# Mutating a nanobody against an acyl carrier protein

The starting design is a 121-residue nanobody set against an acyl carrier protein from a Bacillota bacterium. Every structure here, and every gain, loss or tie, is a computational estimate rather than a measurement.

Target sequence: MAGTKGKADEVFAKVKEIIIREARVDEASVTPDATMNDLYADSATRMSIGDELDREFELGILDVDLAEDTTVQDIVDFIMEQLGESE

Starting nanobody: QVQLVESGGGSVQAGGSLRLSCAASGVTSSIYRMGWFRQAPGKQREFVAAINIVNGKTYYADSVKGRFTITRDNAKNTMYLQMDSLKPEDTAVYYCNAQEVSPGLRVKHYWGQGTQVTVSS

This is the structural model for those sequences.
Amino acid sequence: MAGTKGKADEVFAKVKEIIIREARVDEASVTPDATMNDLYADSATRMSIGDELDREFELGILDVDLAEDTTVQDIVDFIMEQLGESE
Amino acid sequence: QVQLVESGGGSVQAGGSLRLSCAASGVTSSIYRMGWFRQAPGKQREFVAAINIVNGKTYYADSVKGRFTITRDNAKNTMYLQMDSLKPEDTAVYYCNAQEVSPGLRVKHYWGQGTQVTVSS
């Protein structure tokens, strides 16, 4: 059983799948440092990604609002905090 | 704006129980999670328990799982922490916490004044 690091890898993989699907970008583009702007995620696309993140991870956030400068790693870090609170 | 008031702290012998309450006011729709943190003298504040106020999901630090239970009374905007099987290492100031999320997944924390819990051996 993998610990926190293995969980982070699992979360990253799920976040990447959501971004690829919703932003219609290639897998190589979805790196930890990539911002929503780097992924060409306009307002509607960011909303769609947010909705799918809430659905996948049961975040309980009515309006998951990603900023243009939000990175993929920022998303993963936020989700990890919610799942473990203290990582 | 958001105001959190704890009550229910006190002194108890090891093995005993206490129930903390947190009355919340000024809660906005952007508040999505409430919980408890604690701080022992000379140590950093640490997470204890949380509840998501939209979906009811609960979270616990490993050190309190099976002994502490977080619940929320939606009608009263009051959150509770039932602490059973208390140990001396649970001695700390307990803080009620509310979390607000804003664009970019930025989290702002609101804190109560704290209530002392002392568990003697």
């Amino acid at each position: 059983m993998a610990g926190t690091k293995g969980k982070a890898d699992e979360v990253f993989a799920k976040v990447k799948e959501i971004i690829i699907r919703e932003a219609r970008v290639d897998e190589a583009s979805v790196t930890p440092d990539a911002t929503m702007n780097d992924l060409y995620a306009d307002s509607a696309t960011r909303m769609s990604i947010g909705d799918e993140l809430d659905r996948e991870f049961e975040l309980g956030i009515l309006d998951v609002d990603l900023a243009e400068d939000t990175t993929v790693q920022d998303i993963v870090d936020f989700i990890m905090e919610q799942l473990g609170e203290s990582e | 704006q958001v105001q959190l008031v704890e009550s229910g702290g006190g002194s108890v012998q090891a093995g005993g129980s206490l129930r903390l309450s947190c009355a919340a006011s000024g809660v906005t729709s952007s508040i999505y999670r409430m919980g408890w943190f604690r701080q022992a003298p000379g140590k950093q504040r640490e997470f204890v328990a949380a509840i998501n106020i939209v979906n009811g999901k609960t979270y616990y630090a490993d050190s309190v799982k099976g002994r502490f239970t977080i619940t929320r009374d939606n009608a009263k905007n009051t959150m509770y922490l039932q602490m059973d099987s208390l140990k001396p290492e649970d001695t700390a100031v307990y803080y009620c916490n509310a979390q607000e999320v804003s664009p970019g997944l930025r989290v702002k924390h609101y804190w109560g004044q704290g209530t002392q819990v002392t568990v003697s051996s």

Numbering runs sequentially along each chain, without an antibody scheme. Mutations are always in the binder.

The binder's CDR3 loop lies across a hydrophobic patch: Val101 touches target Ile61, Leu105 meets target Leu66, Ile75 and Phe78, and Val107 also rests on Phe78. Binder Gly104 and Arg106 pair with target Asp65 and Asp69, respectively. In CDR1, Tyr32 and Arg33 hydrogen-bond to target Gln82, while CDR2 follows the target loop from Glu58 to Leu62.

## Proline in place of Leu105

Is binding to the target diminished in this mutant?

Prediction: Yes, greatly. Leucine rests against target Leu66, Ile75 and Phe78, but with proline no reliable pose emerges. Proline's short ring probably cannot cover that greasy surface, and it may also distort the loop.

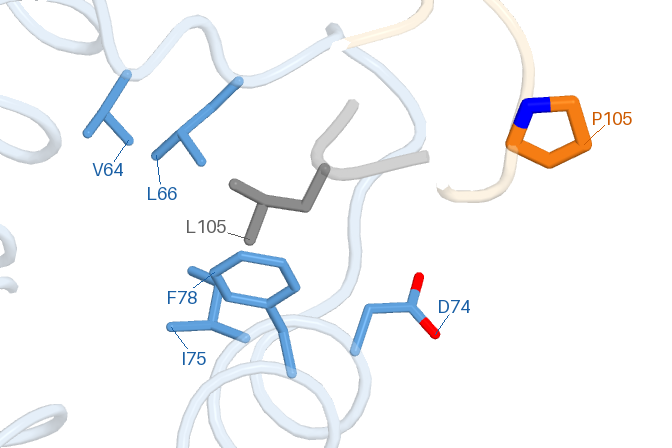
Proline in place of Leu105, overlaid on the earlier pose near target Leu66, Ile75 and Phe78, with the old side chain gray, the new one orange and the target's residues blue. Each close-up shows one of several predicted models, with close polar atoms joined by dashes; the text follows the consensus of the predictions, so the two can differ.

## Histidine in place of Tyr32, phenylalanine in place of Tyr59, alanine in place of Leu105, lysine in place of Arg106

How, do these mutations change binding?

Prediction: They erode it severely, leaving no dependable placement. Alanine lacks leucine's reach toward target Ile75 and Phe78, a plausible cause, though the other mutations may contribute.

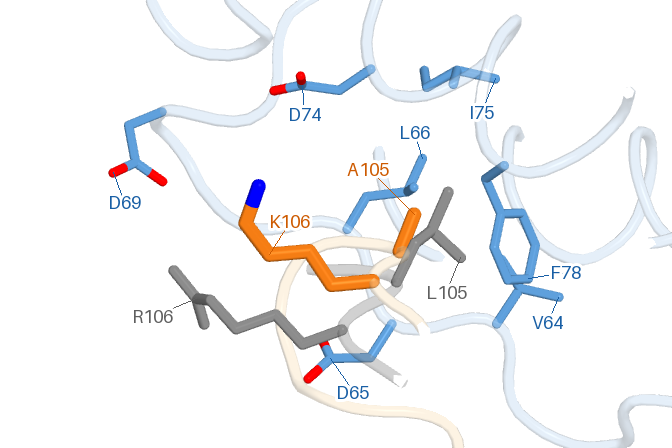
Alanine in place of Leu105 and lysine in place of Arg106, near target Leu66, Asp69, Ile75 and Phe78.

## Isoleucine in place of Val107

Is this mutation bad news for binding?

Prediction: Yes, it is bad news. Both side chains lean on target Phe78, so the contacts do not explain the decline.

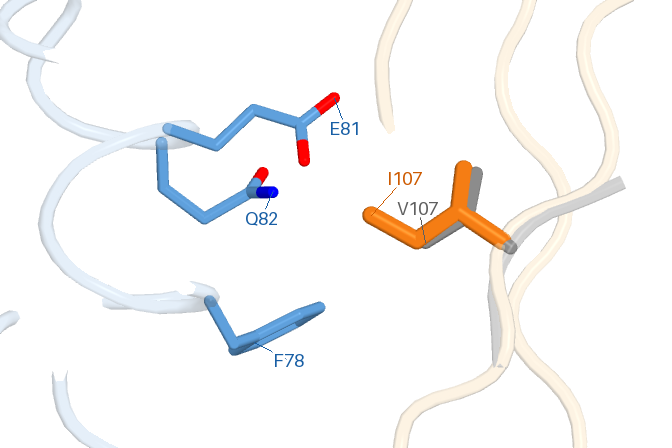
Isoleucine in place of Val107, beside target Phe78, Glu81 and Gln82.

## Glutamate in place of Asn55, tryptophan in place of Tyr59, leucine in place of Ser102, alanine in place of Gly104

How is binding affected by these mutations?

Prediction: Hardly at all. Binder Trp59 gains a hydrogen bond to the backbone of target Gln82 and rests on Leu83. Binder Ala104 still bonds to target Asp65, and Leu102 finds no lasting partner.

Meanwhile, binder Glu55 gives up asparagine's bond to the backbone of target Glu58 and puts negative charge near the target's Asp54 and Glu58. The salt bridge from binder Arg106 to target Asp69 also goes. Gains and losses may cancel.

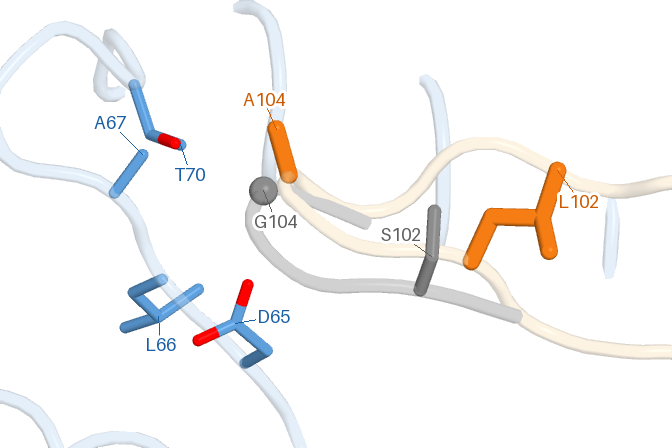
Alanine in place of Gly104 and leucine in place of Ser102, near target Asp65, Leu66, Ala67 and Thr70.

## Phenylalanine in place of Tyr32, phenylalanine in place of Asn52, serine in place of Asn55, asparagine in place of Tyr59

Is this mutant a poorer binder than the best design so far?

Prediction: Yes, much poorer, with no convincing pose. The phenylalanines lack the polar groups with which binder Tyr32 and Asn52 can bond to target Gln82 and the Leu59 backbone. No single mutation can be blamed, however.

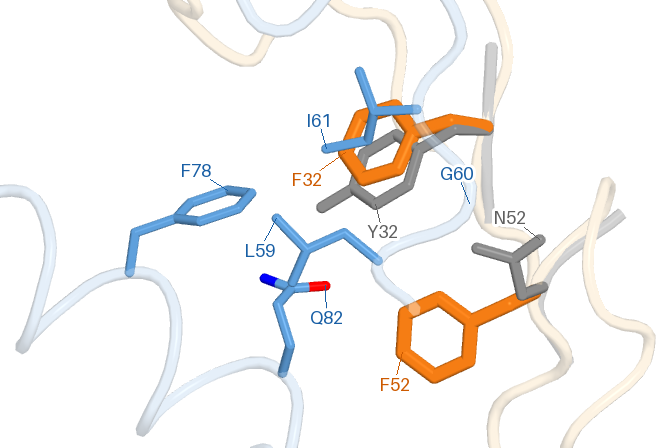
Phenylalanine in place of both Tyr32 and Asn52, overlaid on the earlier pose near target Leu59, Ile61, Phe78 and Gln82.

## Isoleucine in place of Asn52, arginine in place of Val54, arginine in place of Lys57, threonine in place of Ser102

Is binding diminished in this mutant?

Prediction: No, it is essentially undiminished. Binder Ile52 loses the hydrogen bond to the backbone of target Leu59, and Thr102 makes no persistent contact. But binder Arg54 covers target Gly60 and Leu62 as valine does, and Arg57 keeps the salt bridge to target Glu58. Preserving those roles may be enough.

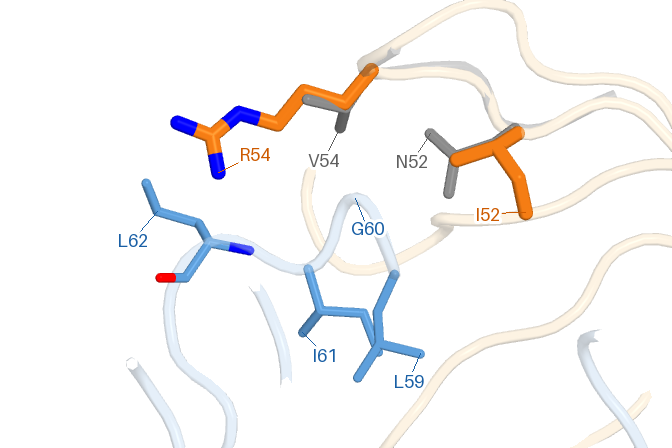
Arginine in place of Val54 and isoleucine in place of Asn52, along target Leu59, Gly60, Ile61 and Leu62.

## Tryptophan in place of Leu105

What, briefly, does this mutation do to binding?

Prediction: It boosts binding, and this mutant becomes the best design so far. Tryptophan keeps leucine's contacts with target Leu66 and Phe78, gives up Ile75, and reaches Gly50, Leu53, Leu59, Ile61 and Val64. It also hydrogen-bonds to the backbone of target Val64.

The broad indole ring appears to fill a hydrophobic pocket that leucine only partly occupies, while offering an NH group that leucine's side chain lacks. Nearby, binder Val101 gains contact with target Val64, and Pro103 eases away from target Asp65.

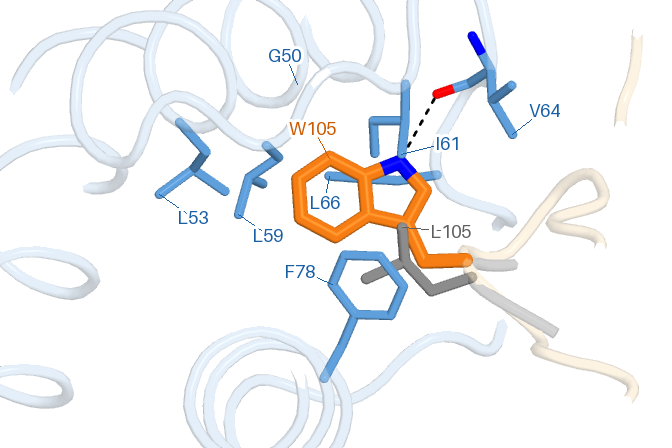
Tryptophan in place of Leu105, among target Gly50, Leu53, Leu59, Ile61, Val64, Leu66 and Phe78.

## Leucine in place of Tyr32, serine in place of Asn55, lysine in place of Gln99, leucine in place of Gly104

Are these mutations bad news for binding?

Prediction: Yes, very bad news, and the mutant has no trustworthy pose. Leucine at 32 cannot repeat tyrosine's side-chain bond to target Gln82, and leucine at 104 may crowd the loop where it meets target Asp65. These effects cannot be separated from the others.

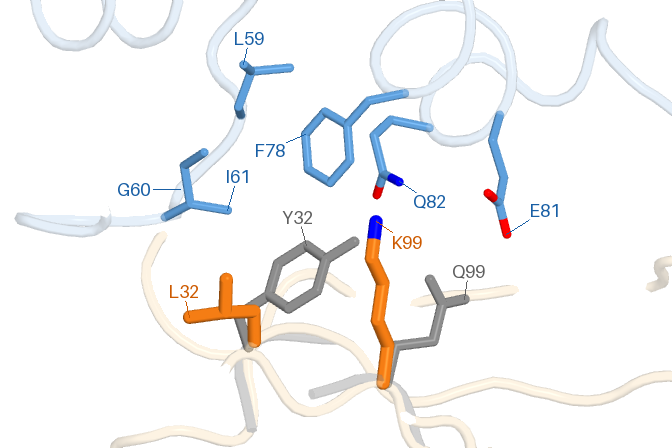
Leucine in place of Tyr32 and lysine in place of Gln99, overlaid on the earlier pose near target Ile61, Phe78, Glu81 and Gln82.

## Arginine in place of Tyr32

How is binding affected here?

Prediction: Very negatively, with no credible placement. Tyrosine lies against target Ile61, Phe78 and Gln82. A long, charged side chain is probably hard to accommodate on this largely nonpolar surface.

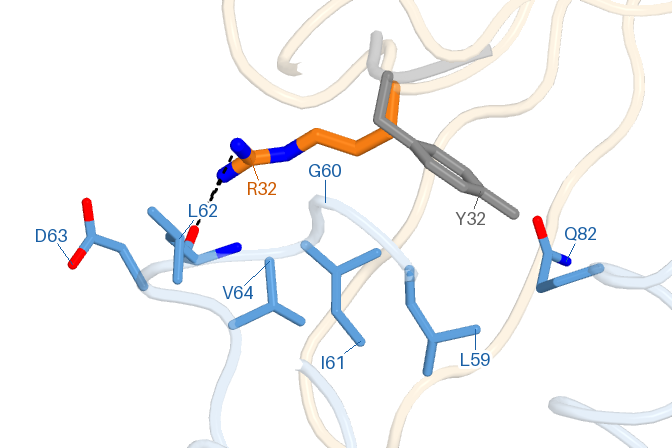
Arginine in place of Tyr32, near target Ile61, Asp63, Val64 and Gln82.

## Valine in place of Tyr32

Is this mutant a poorer binder than the best design so far?

Prediction: Yes, poorer. Valine still touches target Ile61 but misses Phe78 and Gln82, and binder Val101 also loses Ile61. New hydrogen bonds, from binder Gln99 to target Gln82 and from binder Gly104 to target Thr70, apparently fail to compensate in this setting.

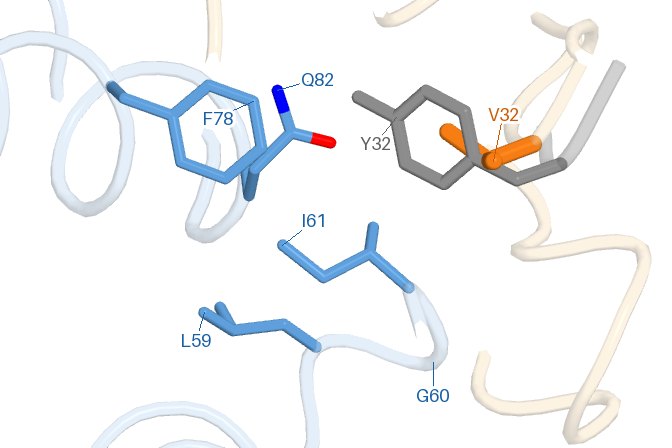
Valine in place of Tyr32, near target Ile61, Phe78 and Gln82.

## Aspartate in place of Tyr32, serine in place of Tyr59, methionine in place of Gly104, proline in place of Val107

Is binding diminished in this mutant?

Prediction: Yes, sharply, and no reliable pose remains. Aspartate brings negative charge toward an acidic target, while methionine and proline could reshape CDR3 where it meets target Asp65 and Phe78. Any of the mutations might be responsible.

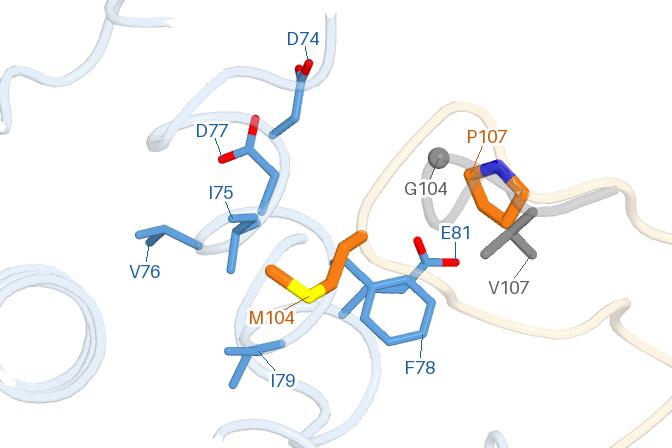
Methionine in place of Gly104 and proline in place of Val107, overlaid on the earlier pose near target Asp74, Ile75, Phe78 and Glu81.

## Serine in place of Tyr32, glutamine in place of Asn52, threonine in place of Tyr59, glutamate in place of Pro103

How, in short, do these mutations change binding?

Prediction: They boost it, and all four join Trp105 in the best design so far. Binder Gln52, longer than asparagine, bonds to the backbone of target Glu58 as well as Leu59, while binder Asn55 lets go of Glu58. Binder Thr59 settles against target Leu83. Binder Ser32 only grazes target Gly60 and Ile61, and Glu103 brushes target Val64, Asp65 and Ala67.

Elsewhere, binder Gln99 bonds to target Gln82 and framework Phe47 meets target Gly84. Tyrosine at 32 is thus dispensable in this combination, though this mutant alone cannot show which mutation helps.

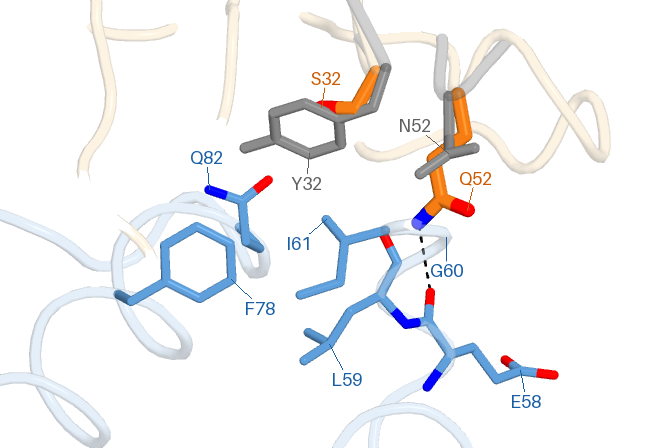
Serine in place of Tyr32 and glutamine in place of Asn52, near target Glu58, Leu59, Ile61 and Gln82.

## Phenylalanine in place of Val101

Is this mutation bad news for binding?

Prediction: Yes, it is. Valine touches target Ile61 and Phe78. The ring keeps Phe78 but trades Ile61 for Val64 and Gln82, and binder Gln99 loses its bond to target Gln82. The extra bulk may disturb that polar pairing.

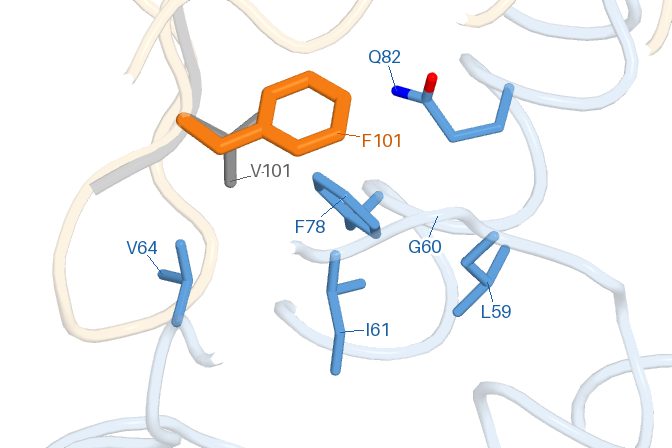
Phenylalanine in place of Val101, near target Ile61, Val64, Phe78 and Gln82.

## Proline in place of Glu103

How is binding affected by restoring this starting residue?

Prediction: Negatively. Both residues only skim target Val64 and Asp65, with glutamate also brushing Ala67, so the contacts explain little. Proline's rigidity might suit this loop less well.

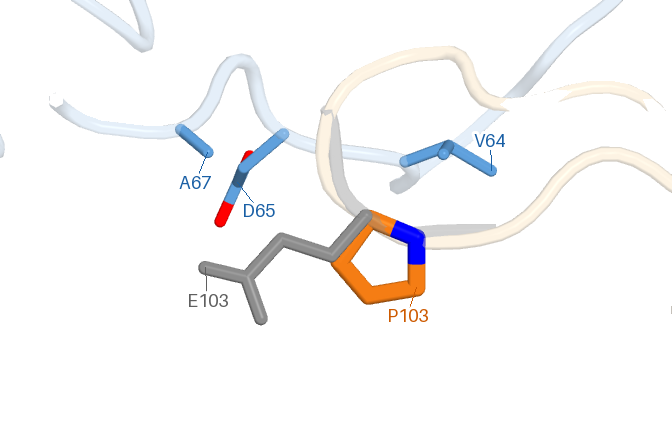
Proline in place of Glu103, beside target Val64, Asp65 and Ala67.

## Leucine in place of Arg33, lysine in place of Val54, glycine in place of Ser102, leucine in place of Glu103

Is this mutant a poorer binder than the best design so far?

Prediction: Yes, far poorer, without a dependable pose. Binder Arg33 hydrogen-bonds to target Gln82 and to the backbone of Glu81 and Gln82, which leucine's side chain cannot do. That loss is a likely contributor, but it is not tested alone.

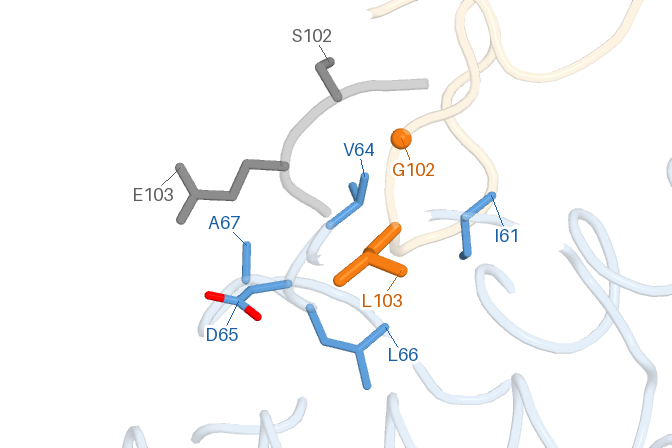
Leucine in place of Glu103 and glycine in place of Ser102, overlaid on the earlier pose near target Val64, Asp65 and Ala67.

## Tyrosine in place of Thr59

Is binding diminished when this starting residue returns?

Prediction: Yes, greatly. Tyrosine keeps threonine's contact with target Leu83 and adds Gln82, but binder Arg33 loses its bond to the backbone of target Glu81. The ring may nudge the arginine aside, although the contacts hardly account for so large a drop. Earlier designs accommodate tyrosine and tryptophan here, so the preference probably depends on the surrounding residues.

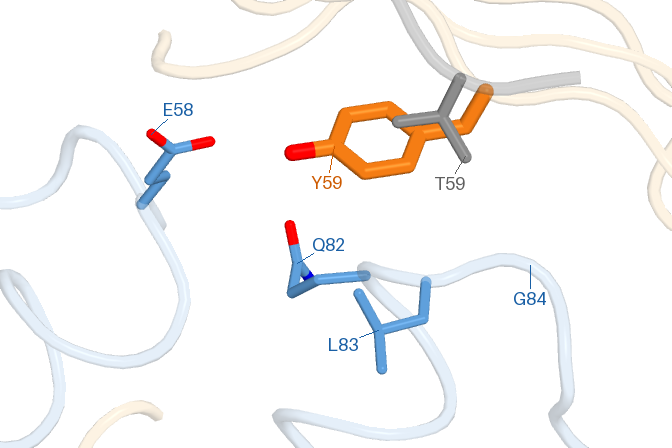
Tyrosine in place of Thr59, near target Glu58, Gln82, Leu83 and Gly84.

## Threonine in place of Arg33, isoleucine in place of Val54, tyrosine in place of Lys57, alanine in place of Val107

What do these mutations do to binding?

Prediction: They erode it badly, and no convincing placement emerges. Threonine probably falls short of arginine's partners, target Glu81 and Gln82. Tyrosine removes a positive charge beside target Glu58, and alanine offers target Phe78 less surface. Their separate costs are unknown.

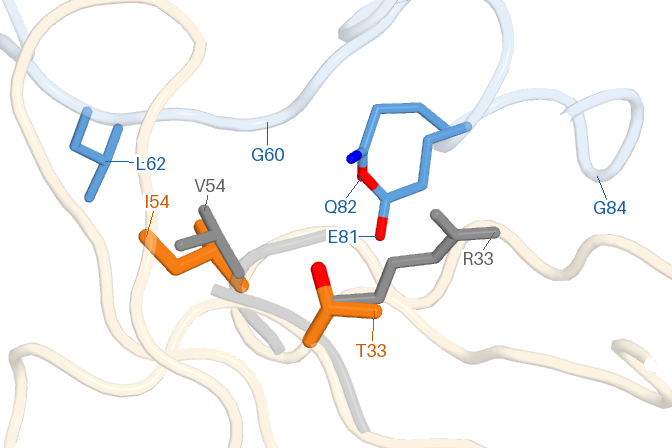
Threonine in place of Arg33 and isoleucine in place of Val54, overlaid on the earlier pose near target Leu62, Glu81 and Gln82.

## Leucine in place of Gln52, aspartate in place of Asn55, asparagine in place of Ser102, phenylalanine in place of Trp105

Are these mutations bad news for binding?

Prediction: Yes, very bad news, with no trustworthy pose. Phenylalanine is smaller than tryptophan and has no ring NH for the backbone of target Val64. Leucine cannot make glutamine's bonds to target Glu58 and Leu59, and aspartate adds charge near an acidic surface. The blame may be shared.

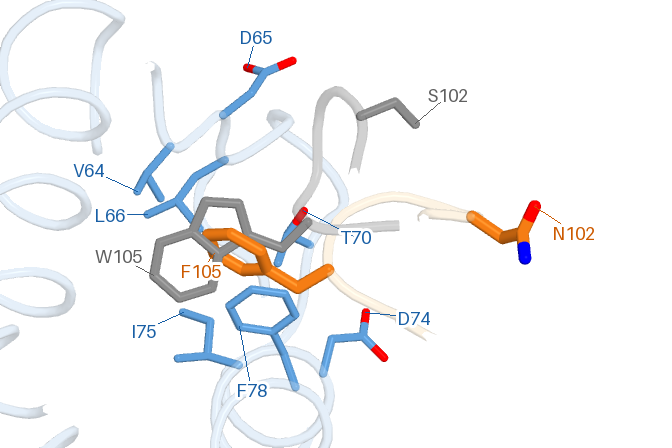
Phenylalanine in place of Trp105 and asparagine in place of Ser102, near target Val64, Asp65, Leu66 and Phe78.

## The resulting design

The best design overall carries Ser32, Gln52, Thr59, Glu103 and Trp105. It is predicted to bind far better than the starting nanobody, with moderate confidence in the modelled interface.

Final nanobody: QVQLVESGGGSVQAGGSLRLSCAASGVTSSISRMGWFRQAPGKQREFVAAIQIVNGKTTYADSVKGRFTITRDNAKNTMYLQMDSLKPEDTAVYYCNAQEVSEGWRVKHYWGQGTQVTVSS

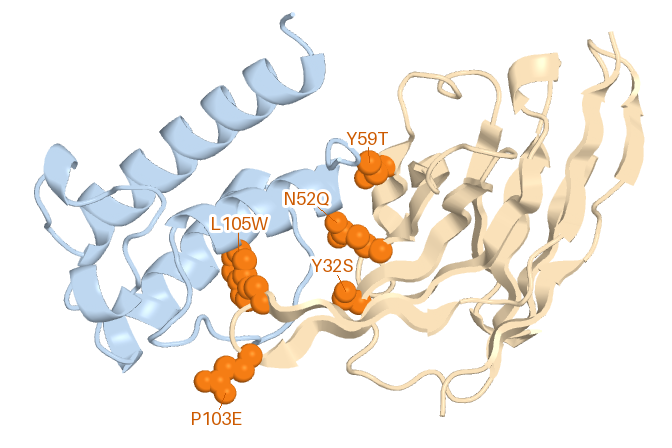
The whole final complex, with the target pale blue, the binder pale orange and the side chains that differ from the start as orange spheres.

## What this target wants from a binder

The predictions favor tryptophan at binder position 105, filling the pocket lined by target Leu53, Leu59, Ile61, Val64, Leu66 and Phe78. Beside it they favor compact valines at 101 and 107, against target Phe78. Binder Gly104 pairs with the backbone of target Asp65.

Around this core, the favored design uses long polar side chains: binder Arg33 and Gln99 at target Gln82, and Gln52 along the backbone of target Glu58 and Leu59. The support for these comes from contacts and combined mutations. Single reversions support threonine at 59, against target Leu83, and glutamate over proline at 103.

The predictions argue against proline at 105, phenylalanine at 101, isoleucine at 107, arginine or valine as a lone change at 32, and tyrosine at 59 in the final setting. Added bulk is favored where the pocket can take it, but extra contacts elsewhere do not ensure stronger predicted binding.